# Fitting a minibinder to an HxlR family regulator

A single tyrosine stands among the leucines and arginines of a largely helical site on our target, an HxlR family transcriptional regulator from Actinomycetes. All structures and binding effects described here are computed, and none has been measured.

Target sequence: MEAALAVLSGRWTTLVLRELIHGPRSYGDLSGALPRLSDKVLSDRLRTMVEQGRAERGETTGFPTRTTYSLTDRGLLLRPLLVELYRTGQGLLDTRGP

Starting minibinder, 92 residues: HSAVELLDEMVEAMEPIAENWAMSVILNQPDDFEFPDSFIEDAIIAQMEKFFEHNGLEISRKAIKRGARRLMKFVRKGFRIGRKEKRKARNQ

Modelled complex:
């Protein structure tokens, strides 16, 4: 039970990170992209990620303003590595024949 | 060619890149700079999952996590090299 909960916990954090790699997301964007997460679970994950320095909480400048989540400065330093990882995979895939 | 074989090729090709990236980060940041625990590994897992999903390739999360852990060894090596180079520069 403990091991299963730990695996599920890690998966939800990874799924949230996966969304944030695309750029800033509102709570509604994240909720819609991850419909199997309850509001309680998503909210708790986001709070924890902000506390851990994995995400930043901000607001849009429009009306009405909305809470947004994005990668931190640490996340931005990671981005070139993540881009190159995707590019490498794509390059290898493109060289494979049918 | 299985998705696992592609993942293994990706990781192998990325090993020197990840090492060099990690070294460069340490060289350009304060001496006490650190990433949050598991942050890099979780981000690598997320990007690998995105890649395989976007390309319609089925692969287990277990295989992805193994590949990410393997790549993390080279990230950590790059951190160690960068810190060693900083110590040498200070002693000169």
């Amino acid at each position: 039970m403990e091991a299963a909960l730990a695996v599920l916990s890690g998966r939800w954090t990874t799924l949230v990170l996966r969304e944030l790699i695309h750029g800033p997301r509102s709570y509604g964007d994240l909720s819609g992209a991850l419909p199997r997460l309850s509001d309680k679970v998503l909210s708790d994950r986001l709070r924890t990620m902000v506390e851990q320095g994995r995400a930043e909480r901000g607001e849009t400048t429009g009306f009405p303003t909305r809470t947004t989540y994005s990668l931190t400065d640490r996340g931005l330093l990671l981005r070139p590595l993540l881009v190159e990882l995707y590019r490498t995979g794509q390059g290898l895939l493109d060289t494979r024949g049918p | 060619h299985s998705a696992v074989e592609l993942l293994d090729e990706m990781v192998e090709a990325m090993e020197p890149i990840a090492e060099n990236w990690a070294m460069s980060v340490i060289l350009n940041q304060p001496d006490d700079f650190e990433f949050p625990d598991s942050f890099i590994e979780d981000a690598i897992i997320a990007q690998m999952e995105k890649f395989f999903e976007h390309n319609g390739l089925e692969i287990s999360r277990k295989a992805i996590k193994r590949g990410a852990r393997r790549l993390m060894k080279f990230v950590r090596k790059g951190f160690r090299i960068g810190r060693k180079e900083k110590r040498k520069a200070r002693n000169q």

That tyrosine, target Y86, meets Q47, K50, F51 and H54 on the second of the binder's three helices. Binder helix 1 runs along the target from L77 to R96, and the following loop rests against target R74.

Each step mutates the incumbent, the best design so far. Target residues are labelled as such, and all others belong to the binder.

## Step 1

What happens with I to Y at position 40 and K to T at position 50, both in helix 2?

Result: Predicted affinity is about the same, and the starting design stays. Y40 rests on target L78 as isoleucine does, suggesting room for a ring. The shorter T50 gives up most of lysine's contact with target Y86.

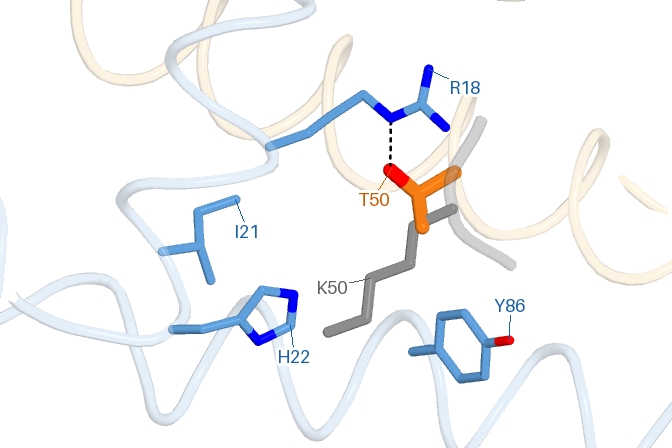
K to T at position 50, with the old side chain gray, the new one orange, and target R18, I21, H22 and Y86 blue. Each close-up shows one of several predicted models, with close polar atoms joined by dashes; only those that persist from model to model count as bonds in the text.

## Step 2

How does the binder fare with M to E at position 14 and Q to T at position 47?

Result: The pair is predicted to weaken binding. In helix 1, E14 loses contact with target T88 and puts an acid against target E84 and L85, plausibly a poor home for negative charge. T47 keeps glutamine's packing partners but loses its hydrogen bond to the target L82 backbone. Either mutation could contribute.

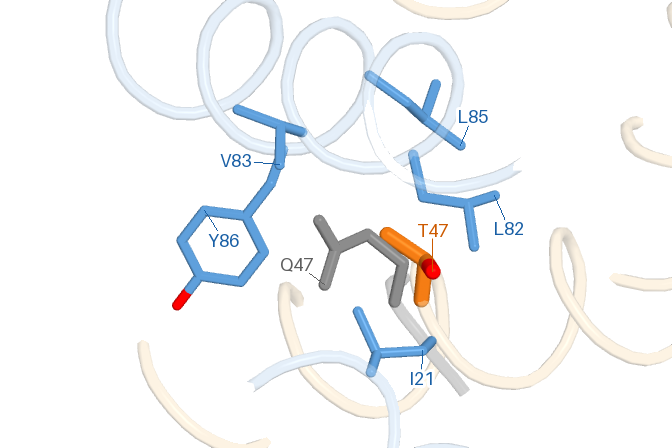
Q to T at position 47, with target L82, L85 and Y86.

## Step 3

What about E to D at loop position 34 and S to A at position 38?

Result: Predicted binding hardly changes, so neither is kept. D34 adds a salt bridge to target R74, while A38 loses a faint contact with target R54. Packing lost elsewhere may offset the new bridge.

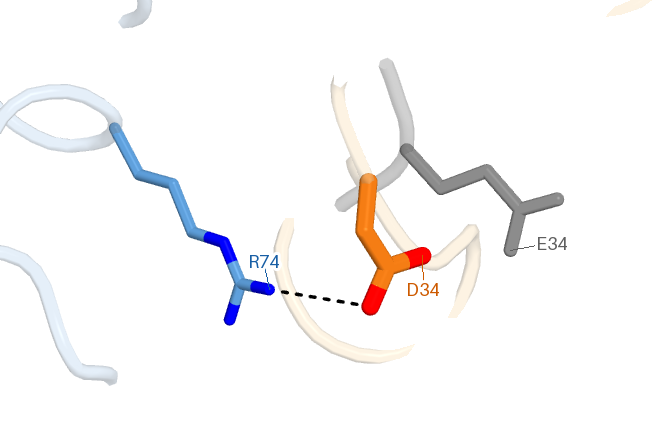
E to D at position 34 beside target R74, with the old binder laid onto the new pose.

## Step 4

What follows from F to Q at position 35, E to N at position 49, L to D at position 57 and R to G at position 61?

Result: This is a poorer predicted binder. Q35 gains a hydrogen bond to the target R74 backbone, but loop residue D57 leaves target L93, and G61 in helix 3 leaves target R11. The lost packing may outweigh the added bond.

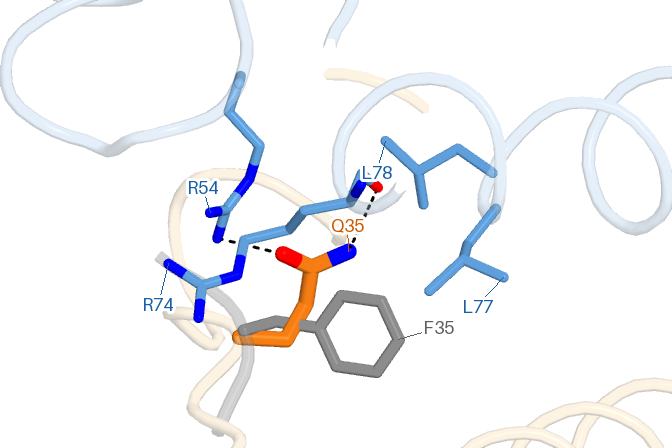
F to Q at position 35, with target R74, L77 and L78.

## Step 5

How does helix 2 respond to K to E at position 50 and H to D at position 54?

Result: The modelled interface improves, and this design becomes the incumbent. Both acids form salt bridges with target R45. E50 trades packing against target Y86 for a hydrogen bond to target T13, while D54 preserves histidine's hydrogen bond to the tyrosine. Complementary charge is a likely explanation, though the two contributions cannot be separated.

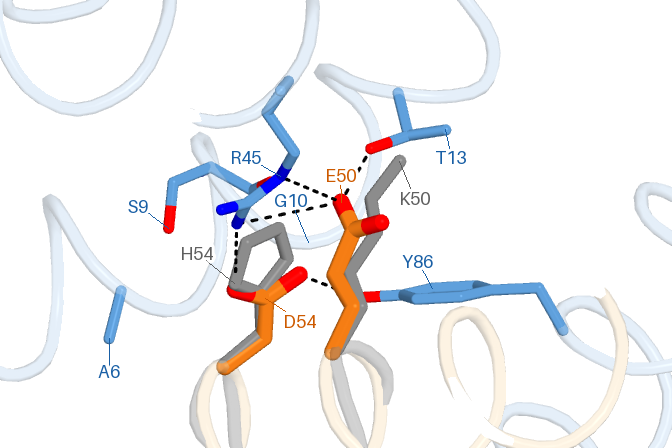
K to E at position 50 and H to D at position 54, overlaid on the new pose with target T13, R45 and Y86.

## Step 6

What comes of M to R at position 23, F to M at position 35, I to V at position 40 and Q to T at position 47?

Result: Predicted affinity is higher, and all four join the incumbent. R23 makes no lasting contact, while M35, V40 and T47 keep their predecessors' packing partners. Elsewhere, A43 reaches target L78 and E53 pairs with target R45, so the benefit may be indirect. T47 again lacks glutamine's hydrogen bond, which makes E14 the likelier culprit in step 2.

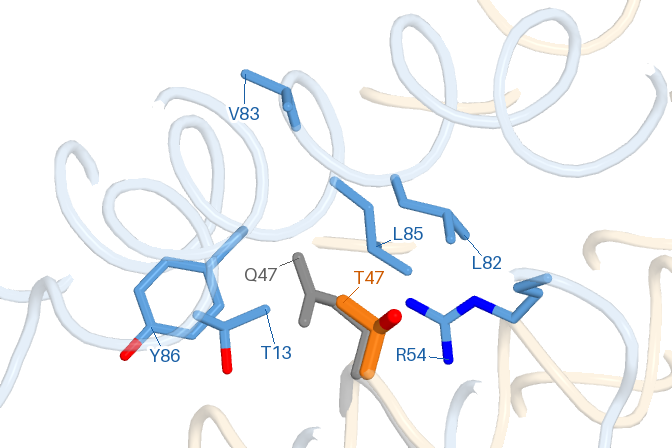
Q to T at position 47, with target T13, L82, L85 and Y86.

## Step 7

What is the effect of H to N at position 1 and E to L at position 50?

Result: Predicted affinity is far lower. L50 settles against target T14, R18 and Y86, but cannot reproduce glutamate's salt bridge to target R45 or hydrogen bond to target T13. The terminal H1 only grazes the target, so losing the acid is the more plausible cause.

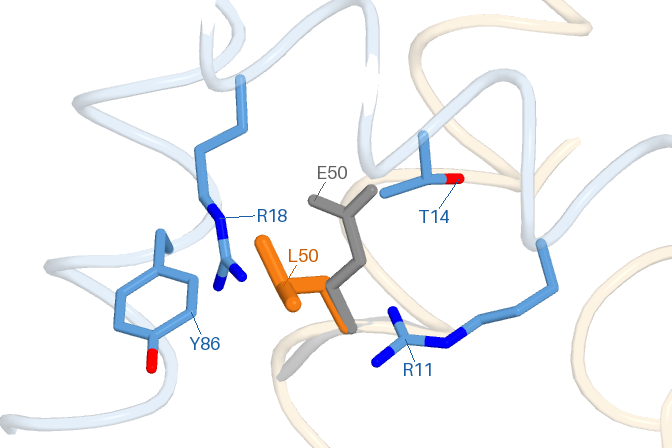
E to L at position 50, overlaid on the new pose with target T14, R18 and Y86.

## Step 8

How do A to G at position 13 and F to I at position 39 play out?

Result: The combination is computed to be unfavorable. F39, early in helix 2, touches target G53, R54, R74 and L78, whereas I39 retains only target R74. G13 loses a slight contact with target T88 and may loosen helix 1. The pairing leaves open whether the missing ring matters.

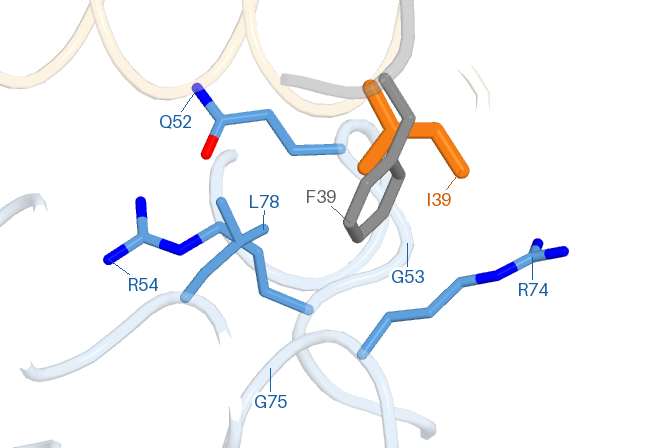
F to I at position 39, with target G53, R54, R74 and L78.

## Step 9

What if E to L at position 50 comes with D to E at position 54?

Result: The modelled interface deteriorates sharply. L50 lies against target R18. E54 keeps the hydrogen bond to target Y86 but loses the backbone hydrogen bond to target S9, and neither position now pairs with target R45. A longer acid at 54 apparently cannot sustain the network with leucine at 50.

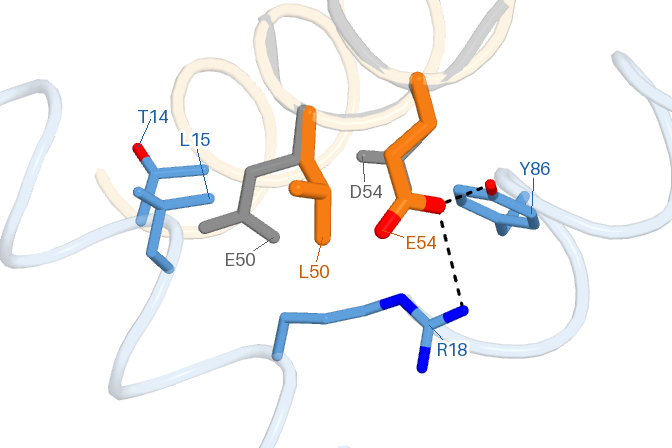
D to E at position 54 and E to L at position 50, overlaid on the new pose with target T14, R18 and Y86.

## Step 10

Where do A to T at position 18, E to L at position 50, D to H at position 54 and R to K at position 90 lead?

Result: They give a much poorer predicted binder. T18 gains packing against target L81, and position 90 stays off the interface. L50 rests on target Y86, which H54 only brushes. Both lose their salt bridges to target R45, probably the main cost.

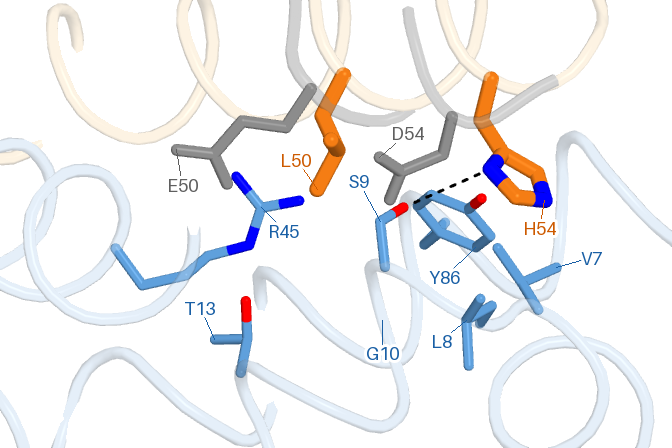
D to H at position 54 and E to L at position 50, with target S9, T13, R45 and Y86.

## Step 11

What about I to T at position 17, T to M at position 47, E to M at position 50 and D to H at position 54?

Result: The set is predicted to weaken binding greatly. T17 and M47 keep the existing partners, but M50 finds no stable contact. H54 hydrogen bonds to target Y86 without bridging to target R45, suggesting that this bond is no substitute for the acids.

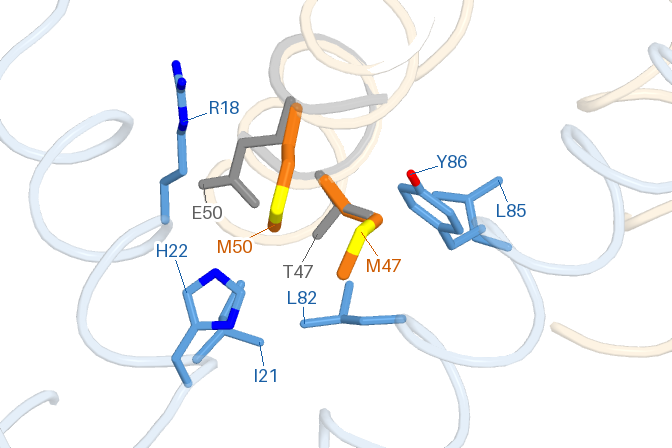
T to M at position 47 and E to M at position 50, overlaid on the new pose with target R18, L82, L85 and Y86.

## Step 12

How does helix 2 take I to V at position 44 and E to H at position 53?

Result: Predicted affinity is lower. The shorter V44 scarcely reaches target L81, against which isoleucine packs, and H53 loses glutamate's salt bridge to target R45. Looser packing, lost charge pairing or both could be responsible.

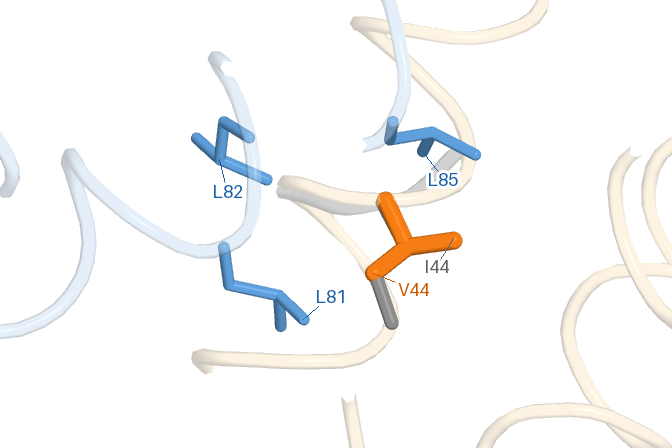
I to V at position 44, with target L81, L82 and L85.

## Step 13

What happens with E to Y at position 5, V to R at position 40, A to Q at position 43 and D to G at position 54?

Result: Together they are computed to be strongly unfavorable. Y5 stays peripheral, and Q43 adds hydrogen bonds to target Q52 and R54. However, G54 abandons target S9, R45 and Y86, while R40 replaces hydrophobic packing on target L78 with a charged side chain that hardly meets it. These losses plausibly dominate.

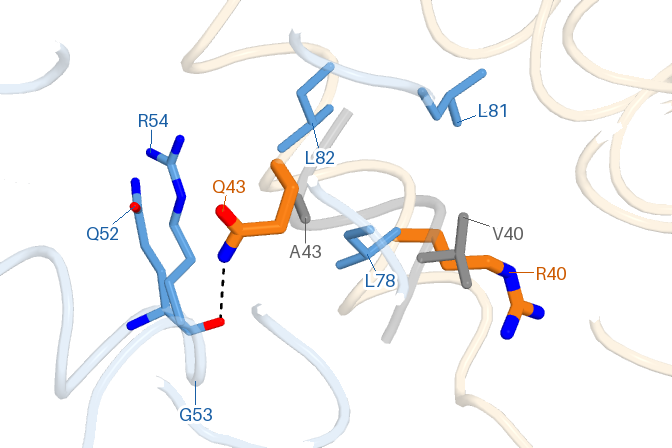
A to Q at position 43 and V to R at position 40, with target Q52, R54, L78 and L82.

## Step 14

What do F to S at position 39 and T to L at position 47 do?

Result: Predicted binding is essentially unchanged, and the incumbent stays. S39 sheds most of the ring's contacts, while L47 keeps threonine's partners and adds target T13. Either leucine compensates, or the ring matters less than its contacts suggest.

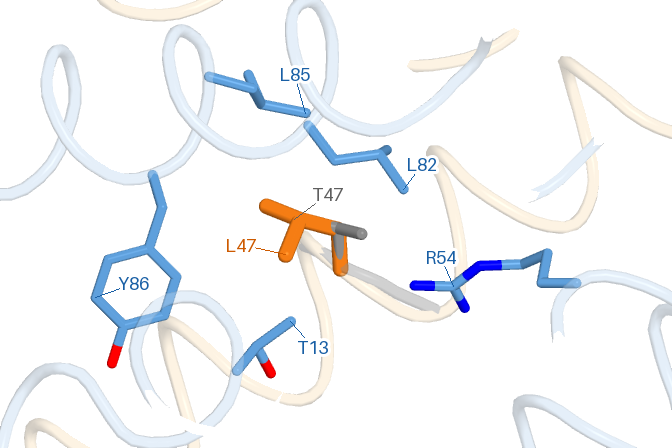
T to L at position 47, with target T13, L82, L85 and Y86.

## Step 15

How does the design fare with L to M at position 6, F to L at position 39, E to F at position 53 and N to E at position 55?

Result: The modelled interface deteriorates. M6 adds target L93, and L39 keeps most of phenylalanine's partners. F53 rests on target A6, but positions 53 and 54 both lose their bridges to target R45, and E55 loses asparagine's hydrogen bond to target Q90. New packing seems not to repay the polar losses.

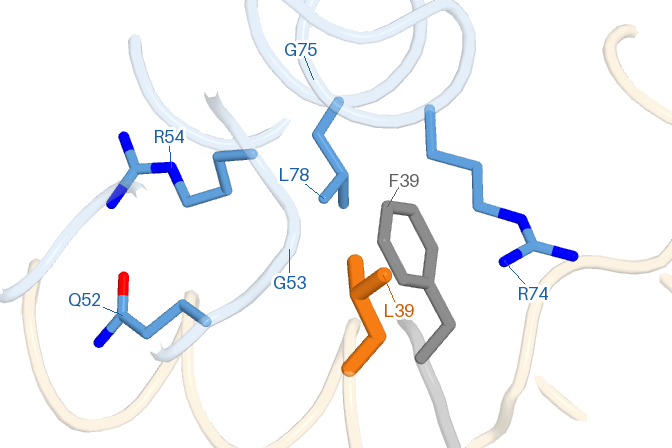
F to L at position 39, with target G53, R54, R74 and L78.

## Step 16

What follows from M to A at position 14 and A to T at position 18, both in helix 1?

Result: The pair is computed to be roughly neutral and is not kept. A14 gives up most of methionine's packing on target E84, L85 and T88. T18 now meets target L81, and binder L71 reaches target L85, perhaps making up the difference.

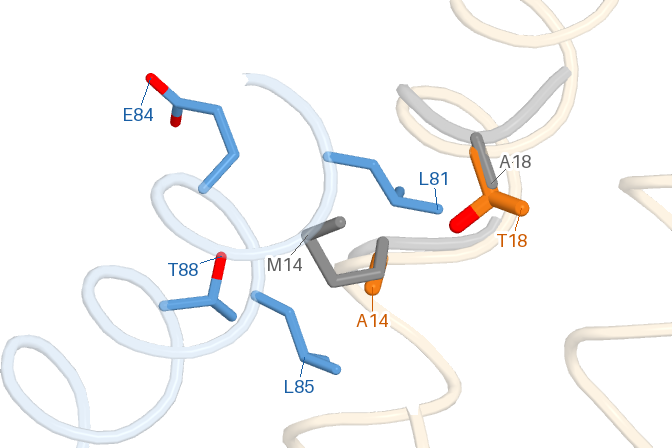
M to A at position 14 and A to T at position 18, with target L81, E84, L85 and T88.

## Step 17

What comes of E to R at position 5, A to V at position 13, Q to N at position 29 and A to G at position 43?

Result: Predicted affinity stays about level, leaving the incumbent in place. V13 gains packing on target T88, while R5 brings like charge near target R96. N29 draws back from target L77, and G43 from target R54, L78 and L82. These effects may be small or may cancel.

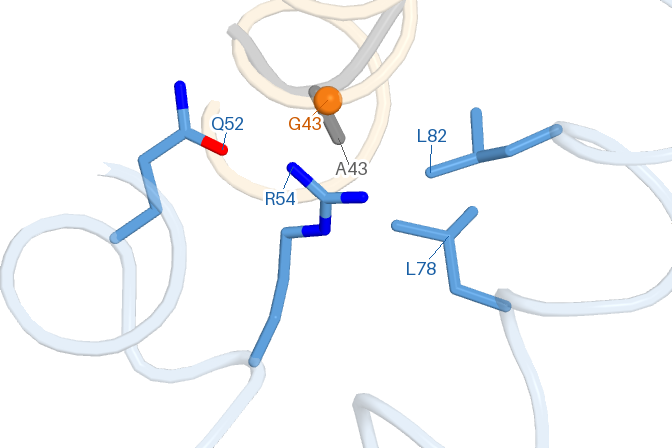
A to G at position 43, with target Q52, R54, L78 and L82.

## Step 18

What is the effect of P to Q at position 16 and P to E at position 36?

Result: The pair is predicted to strengthen binding, and both mutations are carried forward. Neither new residue holds a target contact, and loop position 36 loses its packing on target R74, so their own contacts do not explain the gain. Removing the prolines may let helix 1 and the loop resettle: W21, F33 and M35 gain packing on target L77, R74 and L78 respectively, although M35 and F39 lose other contacts.

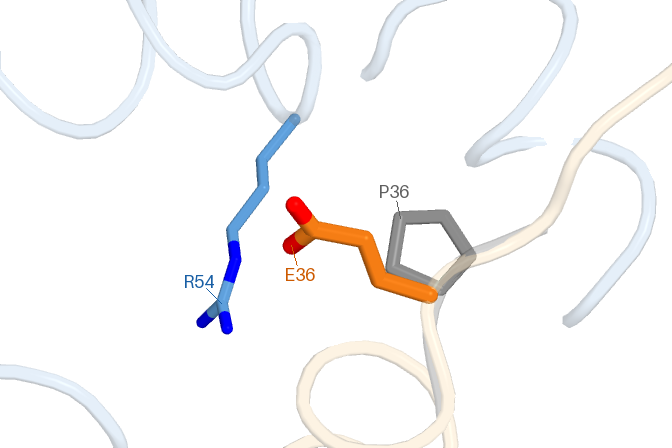
P to E at position 36, overlaid on the new pose with target R54.

## The final design

The best design comes from step 18 and also carries the mutations of steps 5 and 6. It is a far better predicted binder than the start, with a confidently modelled interface.

Final sequence: HSAVELLDEMVEAMEQIAENWARSVILNQPDDFEMEDSFVEDAIIATMEEFFEDNGLEISRKAIKRGARRLMKFVRKGFRIGRKEKRKARNQ

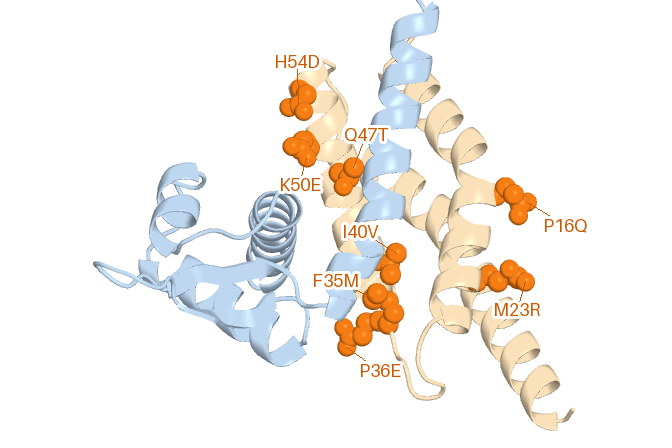
The final complex, with the target pale blue, the binder pale orange and side chains that differ from the start as orange spheres.

## What this target wants

The predictions most clearly favor acids on helix 2: E50, E53 and D54. Every design that gives up E50 or D54 is a much poorer predicted binder, and both that replace E53 are poorer, although other mutations always come along. The exact partners are less certain. Intermediate models pair these acids with target R45, whereas the final one links E50 to target H22, E53 to target R18 and D54 to target Y86. The likely preference is for negative charge facing the basic surroundings of the tyrosine.

Hydrophobic side chains carry much of the remaining modelled interface. L6 and M10 cover target L92; W21, M35, V40 and I44 cover target L77, L78 and L81; and M48, F51 and L57 cover target L85, Y86 and L93. E9 and D42 add salt bridges to target R96 and R54. Several of these positions are never varied, so their importance is inferred from structure alone.

In the combinations tried, the models accept threonine or leucine at 47 and even serine at 39, and they favor replacing the prolines at 16 and 36 together. They disfavor sets that put charge against the target's leucines from positions 14, 40 or 57, and above all those that trade the acids at 50 and 54 for hydrophobic or neutral residues.